# Mutating a minibinder against thioredoxin

The target is thioredoxin from Pseudomonadota.

Target sequence: MSEIIKAVDEANFQAEVVESTLPVLIDFWAPWCGPCRALLPALEALAPLYADSLKVVKIDIDENPALKARYDIQSIPQLYLTNAGNPLARLAGRTRTHLAAELEELLP

Starting binder sequence: SLPALIERIARRVAHENRREAARLGETEADAQAFLEKFFALLAPKVEGMSYRETVDYLTREAEFIMIIYLRRARRKVRKAAQ

Predicted starting complex, target first:
Amino acid sequence: MSEIIKAVDEANFQAEVVESTLPVLIDFWAPWCGPCRALLPALEALAPLYADSLKVVKIDIDENPALKARYDIQSIPQLYLTNAGNPLARLAGRTRTHLAAELEELLP
Amino acid sequence: SLPALIERIARRVAHENRREAARLGETEADAQAFLEKFFALLAPKVEGMSYRETVDYLTREAEFIMIIYLRRARRKVRKAAQ
Repeated sequence: MSEIIKAVDEANFQAEVVESTLPVLIDFWAPWCGPCRALLPALEALAPLYADSLKVVKIDIDENPALKARYDIQSIPQLYLTNAGNPLARLAGRTRTHLAAELEELLP
Repeated sequence: SLPALIERIARRVAHENRREAARLGETEADAQAFLEKFFALLAPKVEGMSYRETVDYLTREAEFIMIIYLRRARRKVRKAAQ
């Protein structure tokens, strides 16, 4: 099944996040994390609506310890809006309505 | 049929928002196309719903999607004015 939210790892992080021409919303997650799995549908609903202004990706923290460390991820789920790999903001919303409100305030 | 229902709801919601869309430089046809594009993703979610439930669900989804569409159109206008 094709994923609406692209999985990013250490091998493609440079291309998919750092070199992105759009801001990138990163979902830091793990398969064992129930709340992370519950958040995914909200991200999947939003990502296509923002495709011309935002890239949405996910990073499994168990499989990507260097990226976990790079962003100092202490708990999951964590949602970071980034530009060229640099964090601009952490999103607190966990529903599509709250996330959309945060994105409206943050996207240029 | 579900495709016909989708088209009808998308047309109605786009029409209801046509004045705001026009003020932002968007056409009713483009707004309707935007709604229909994302309704295909909703087909699995309405499986098993009654006709009334399906209409209510798709209407609420169309209104949410239209809010996002108009917000994005508003940002484009603001940027162009700078």

Every structure and every effect on binding described here comes from computational prediction, not from measurement.

1. What does F39L, in the binder's second helix, do? It is predicted to improve binding. Neither the phenylalanine nor the smaller leucine makes lasting contact with the target, so the contacts do not explain the gain. This mutant becomes the parent, the best design so far and the one in which the next mutation is made.

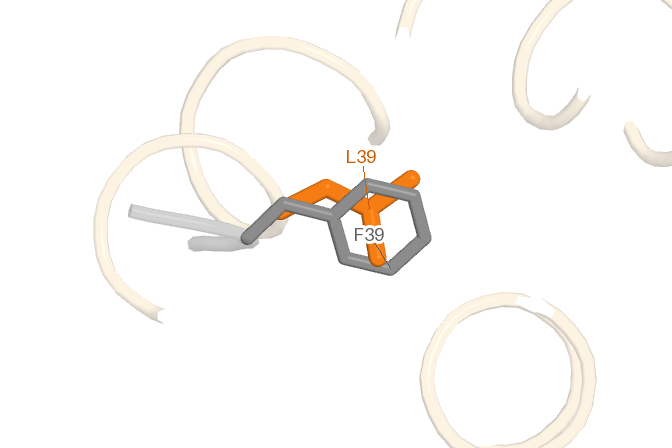
F39L is shown with the old side chain in gray and the new one in orange; target residues, blue in close-ups, are too distant to appear here. Throughout, dashed lines are the polar contacts of just the one model drawn; some don't hold up in repeat predictions, and the text doesn't count them.

2. How does I68F, in the third helix, fare? The mutation is predicted to impair binding, and the parent stays. The binder's I68 rests against target L49 and Y50, a hydrophobic patch on a helix. With phenylalanine there, the binder cannot be placed reliably, so the new contacts are unknown. The rigid ring may fit the patch less well than isoleucine's branched chain.

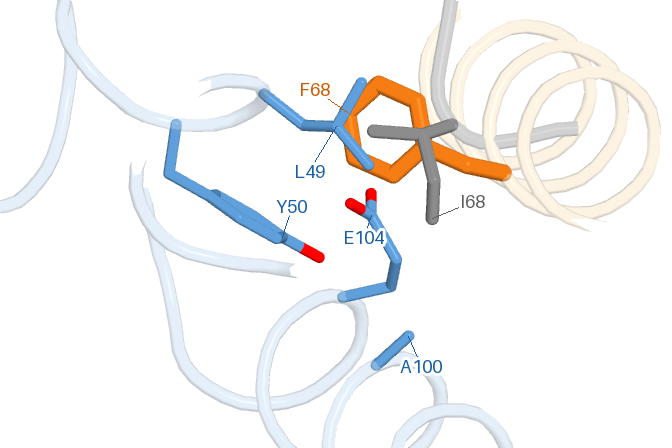
I68F is shown with target L49, Y50, A100 and E104.

3. What about alanine at the same position? I68A is predicted to diminish binding sharply and is dropped. Again, no dependable model of the complex emerges. A lone methyl group probably cannot cover target L49 and Y50 as isoleucine does, leaving less hydrophobic surface buried.

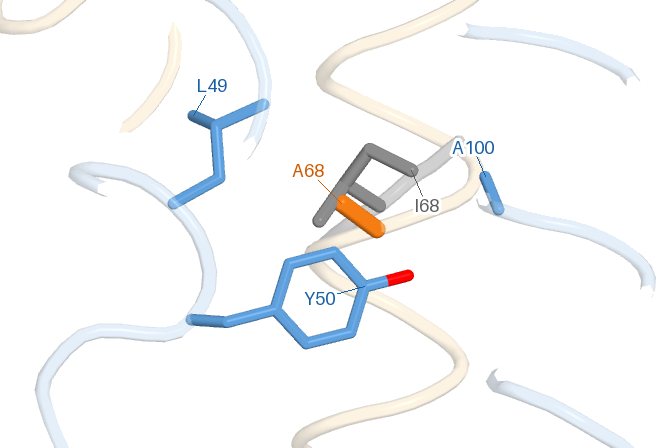
I68A is shown with target L49, Y50 and A100.

4. What happens when R72K trades one positive side chain for another in the third helix? The swap is predicted to boost binding. Arginine lies against D52, in a target loop, and forms a salt bridge with it. Lysine keeps the bridge and adds a hydrogen bond to the backbone of target L49, so its shorter reach may suit both partners at once. Nearby, binder R71 moves its hydrogen bond from the backbone of target A100 to that of T97 and meets A101, while binder R75 loses a hydrogen bond to target S53 and settles against E104. The parent is now F39L/R72K.

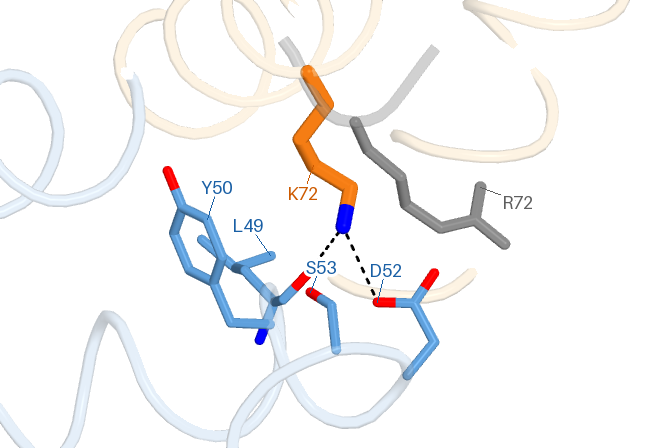
R72K is shown with target L49, Y50, D52 and S53.

5. How does the design respond to F64V, also in the third helix? This mutation is predicted to impair binding severely. Phenylalanine spans target L46, L49 and R96, whereas valine reaches only R96, and binder I65 also loses touch with L49. Binder I68 and R71 gain contact with target A100, and binder K72 with target Y50, but these apparently cannot replace the ring's coverage of the leucines. F64 stays.

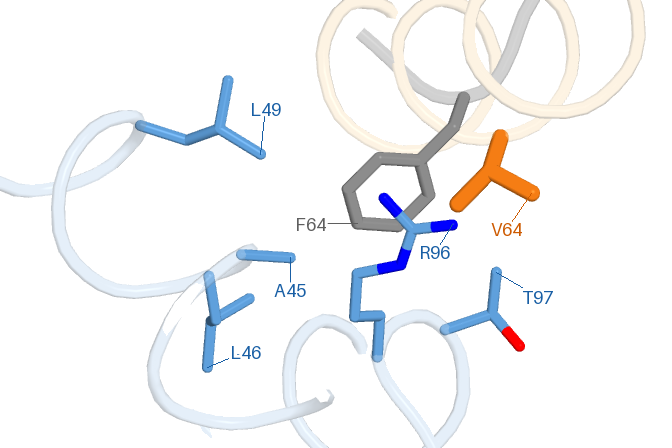
F64V is shown with target A45, L46, L49, R96 and T97.

6. What does I65M do one position along? It is predicted to diminish binding greatly, so the parent is unchanged. Binder I65 sits against target L49, and the mutant has no trustworthy placement to compare with that. Methionine is also hydrophobic, which suggests that isoleucine's compact, branched shape matters here.

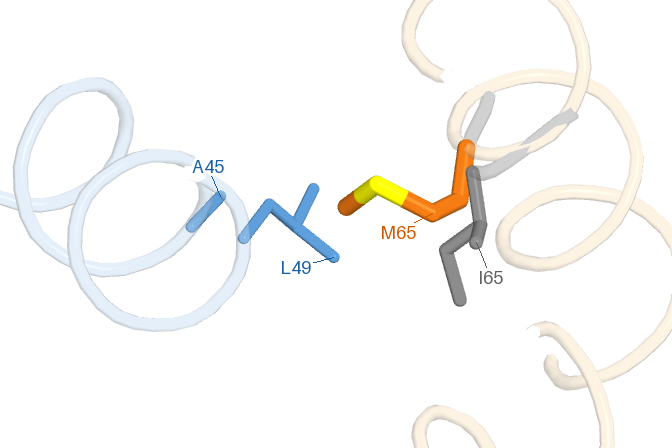
I65M is overlaid on the parent's pose, with target A45 and L49.

7. What comes of F38N, which makes an aromatic position in the second helix polar? Binding is predicted to improve. Phenylalanine contacts target P48 and L49, while asparagine keeps only L49. Binder L41 takes up the contact with P48 and binder K72 now reaches target Y50, although binder R71 loses its links to target T97 and A101. The smaller residue may let its neighbors settle more favorably. The parent becomes F38N/F39L/R72K.

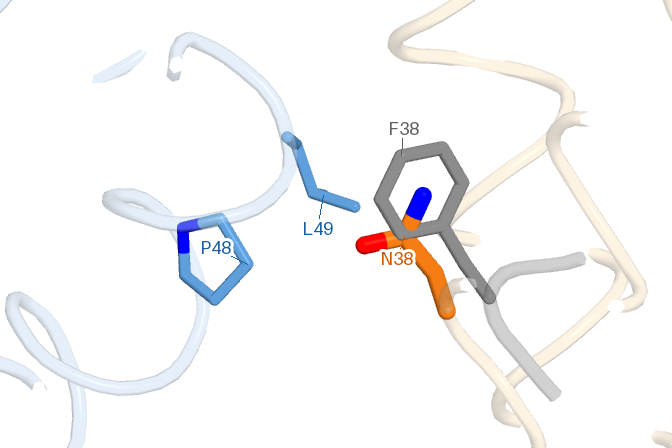
F38N is shown with target P48 and L49.

8. What is the effect of I68V, which removes a single carbon? It is predicted to impair binding and is not kept. Valine touches target L49 and Y50 just as isoleucine does, and binder R71 even regains target A101, so no lost contact explains the result. Together with the phenylalanine and alanine mutants, it suggests a site closely matched to isoleucine's size and shape.

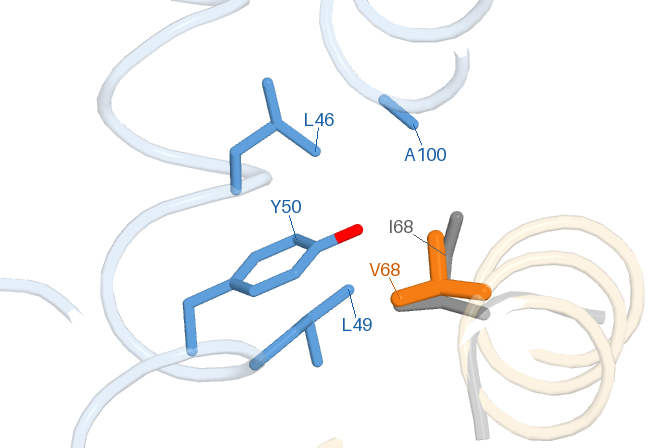
I68V is shown with target L46, L49, Y50 and A100.

9. How does the charge reversal K72E turn out? Binding is predicted to diminish steeply, and the parent keeps its lysine. That side chain pairs with target D52, lies along Y50 and donates a hydrogen bond to the backbone of L49. The mutant's position on the target is uncertain, but glutamate can supply neither polar interaction and would probably repel D52.

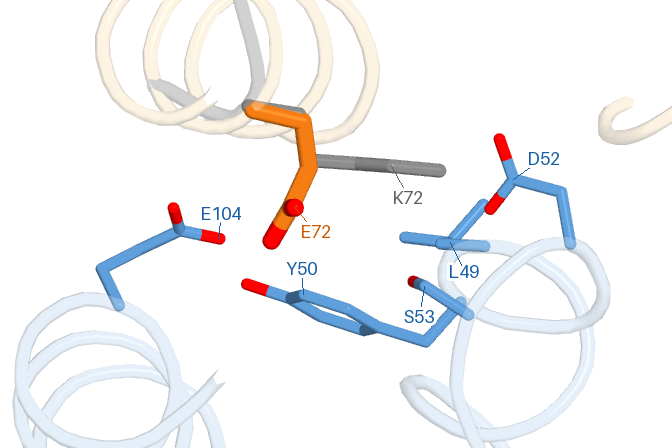
K72E is overlaid on the parent's pose, with target L49, Y50, D52, S53 and E104.

10. What if I67D places an acid in the third helix? This change is predicted to boost binding. Neither isoleucine nor aspartate engages the target consistently at this position, so the contacts leave the reason open. The mutation is carried forward, making the parent F38N/F39L/I67D/R72K.

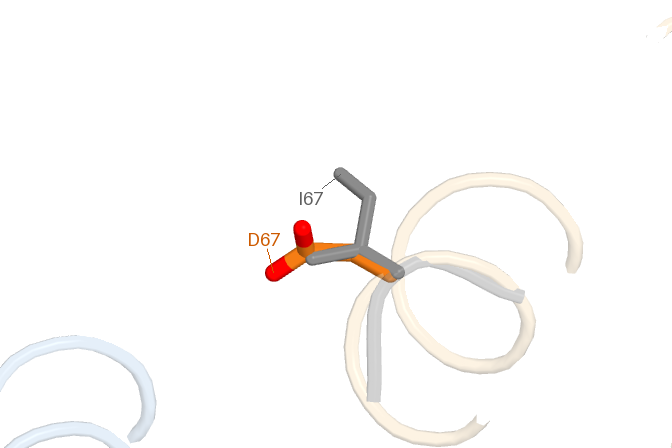
I67D is shown with no target residue near enough to draw.

11. Does R23E, a charge reversal in the first helix, make a difference? It is predicted to leave binding about the same. Neither side chain has a stable partner on the target, which may be why the charge matters little. The parent retains R23.

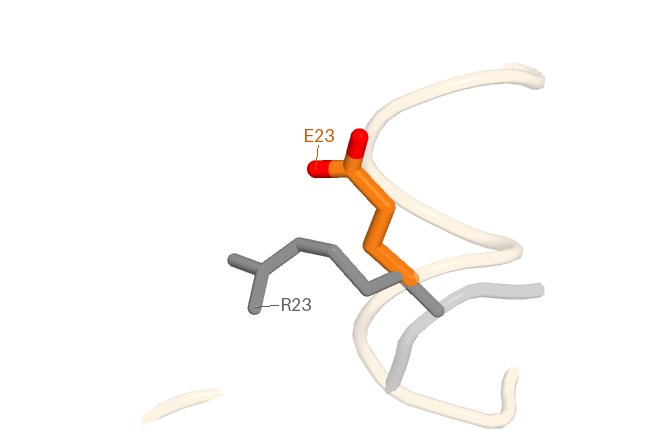
R23E is shown with no target residue close enough to appear.

12. What follows from R75V, toward the end of the third helix? Predicted binding is essentially unchanged. Arginine touches target E104 and L107, forms a salt bridge with E104 and hydrogen bonds to the backbone of P108. Valine keeps only a contact with E104, and binder L41 loses target P48. However, binder R71 picks up the salt bridge to E104 and meets target A100 and A101, which may offset the losses. The mutation is not adopted.

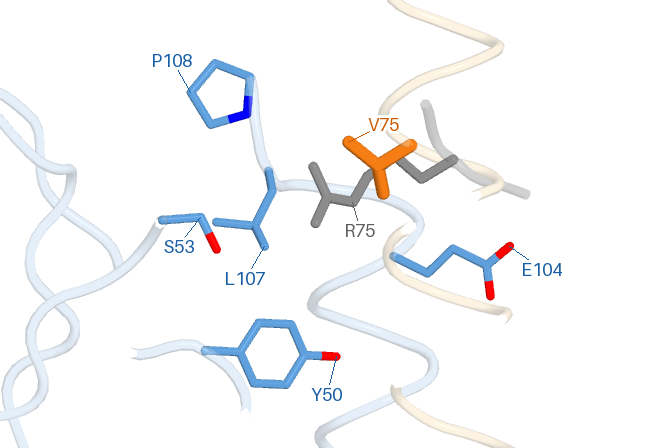
R75V is shown with target Y50, S53, E104, L107 and P108.

13. How does an aromatic ring fare at binder position 65? I65Y is predicted to impair binding strongly, and isoleucine stays. Both residues contact target L49, so the contacts alone do not account for the drop. As with methionine, a longer side chain may sit awkwardly in a space that suits isoleucine.

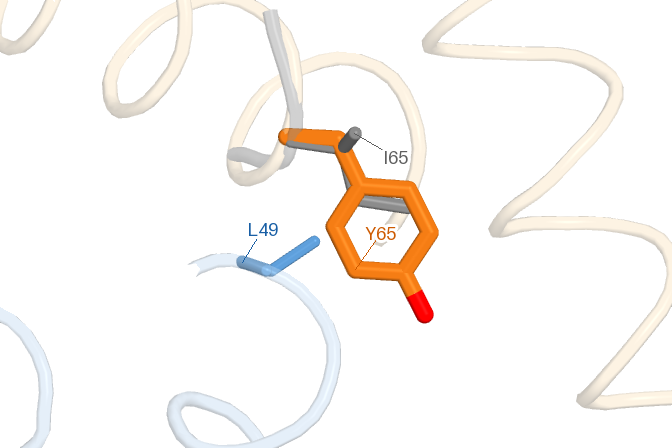
I65Y is shown with target L49.

14. What does a small, neutral residue do at binder position 72? K72S is predicted to diminish binding and is set aside. Serine only grazes target Y50 and E104, giving up lysine's salt bridge to D52 and its hydrogen bond to the backbone of L49. Binder R75 also stops resting against E104. The penalty is milder than with glutamate, plausibly because serine removes an attraction without adding a repulsion.

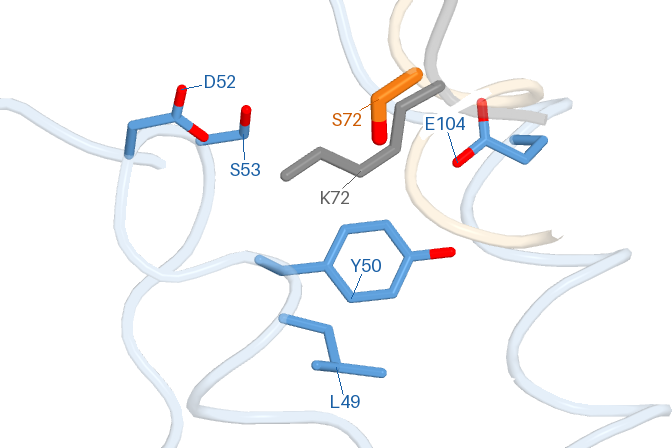
K72S is shown with target L49, Y50, D52, S53 and E104.

15. What happens when F64Y adds a hydroxyl to the ring? The addition is predicted to impair binding, so the parent stands. Tyrosine keeps phenylalanine's contacts with target L49 and R96 and gains a hydrogen bond to the backbone of R96, but it loses L46. Accommodating the hydroxyl may draw the ring away from that leucine, at a cost the new bond does not repay.

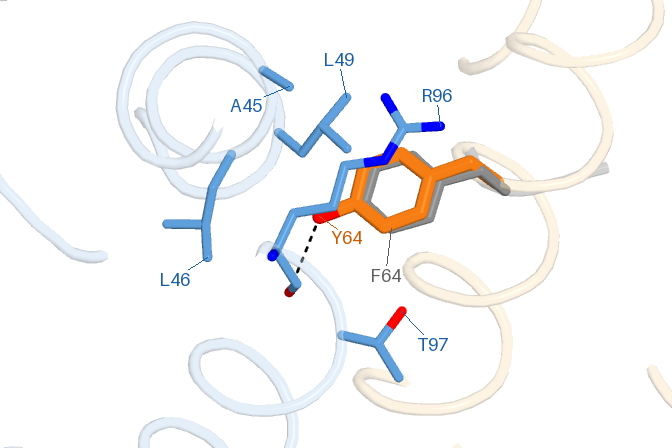
F64Y is shown with target A45, L46, L49, R96 and T97.

16. And what of F64W, with its double ring? Binding is predicted to hold roughly steady. Tryptophan preserves the contacts with target L46, L49 and R96 and adds A45, to no clear benefit. Valine and tyrosine both lose L46, so keeping it may be what sets tryptophan apart. The parent keeps F64.

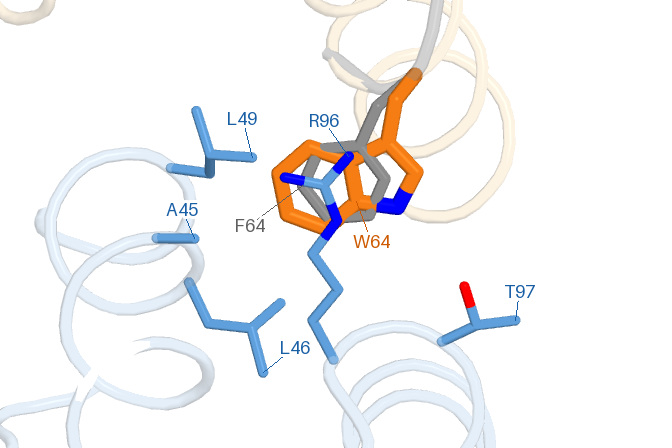
F64W is shown with target A45, L46, L49, R96 and T97.

The best design overall is F38N/F39L/I67D/R72K. Together, these mutations are predicted to improve binding greatly over the starting design, and the interface is modelled with confidence.

Final binder sequence: SLPALIERIARRVAHENRREAARLGETEADAQAFLEKNLALLAPKVEGMSYRETVDYLTREAEFIMDIYLRKARRKVRKAAQ

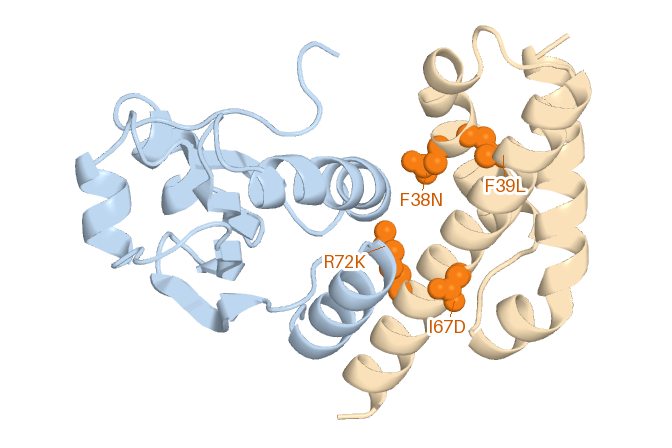
The final complex is shown with the target in pale blue, the binder in pale orange and the side chains that differ from the start as orange spheres.

What does this thioredoxin want from a binder? The predictions favor closely fitted hydrophobic side chains over target L46, L49 and Y50, supplied mainly by the binder's third helix. Binder position 64 does best with a large aromatic residue that reaches target L46, either phenylalanine or tryptophan. Positions 65 and 68 favor isoleucine over every alternative tried. From the second helix, binder F34, N38 and L41 cover target P48 and L49, with asparagine preferred to phenylalanine at 38.

Around this patch, the predictions favor positive side chains facing the target's acids. Lysine is the best residue tried at binder position 72, where it reaches both target D52 and the backbone of L49. Binder R71 and R75 meet target E104, although R75 can give way to valine with little predicted change. Binder E61 pairs with target R96, an interaction these mutants do not test. Binder L39 and D67 are also favored, despite having no consistent target contact.

The substitutions to avoid, by these predictions, are valine or tyrosine at binder position 64, methionine or tyrosine at 65, smaller or aromatic side chains at 68, and serine or especially glutamate at 72.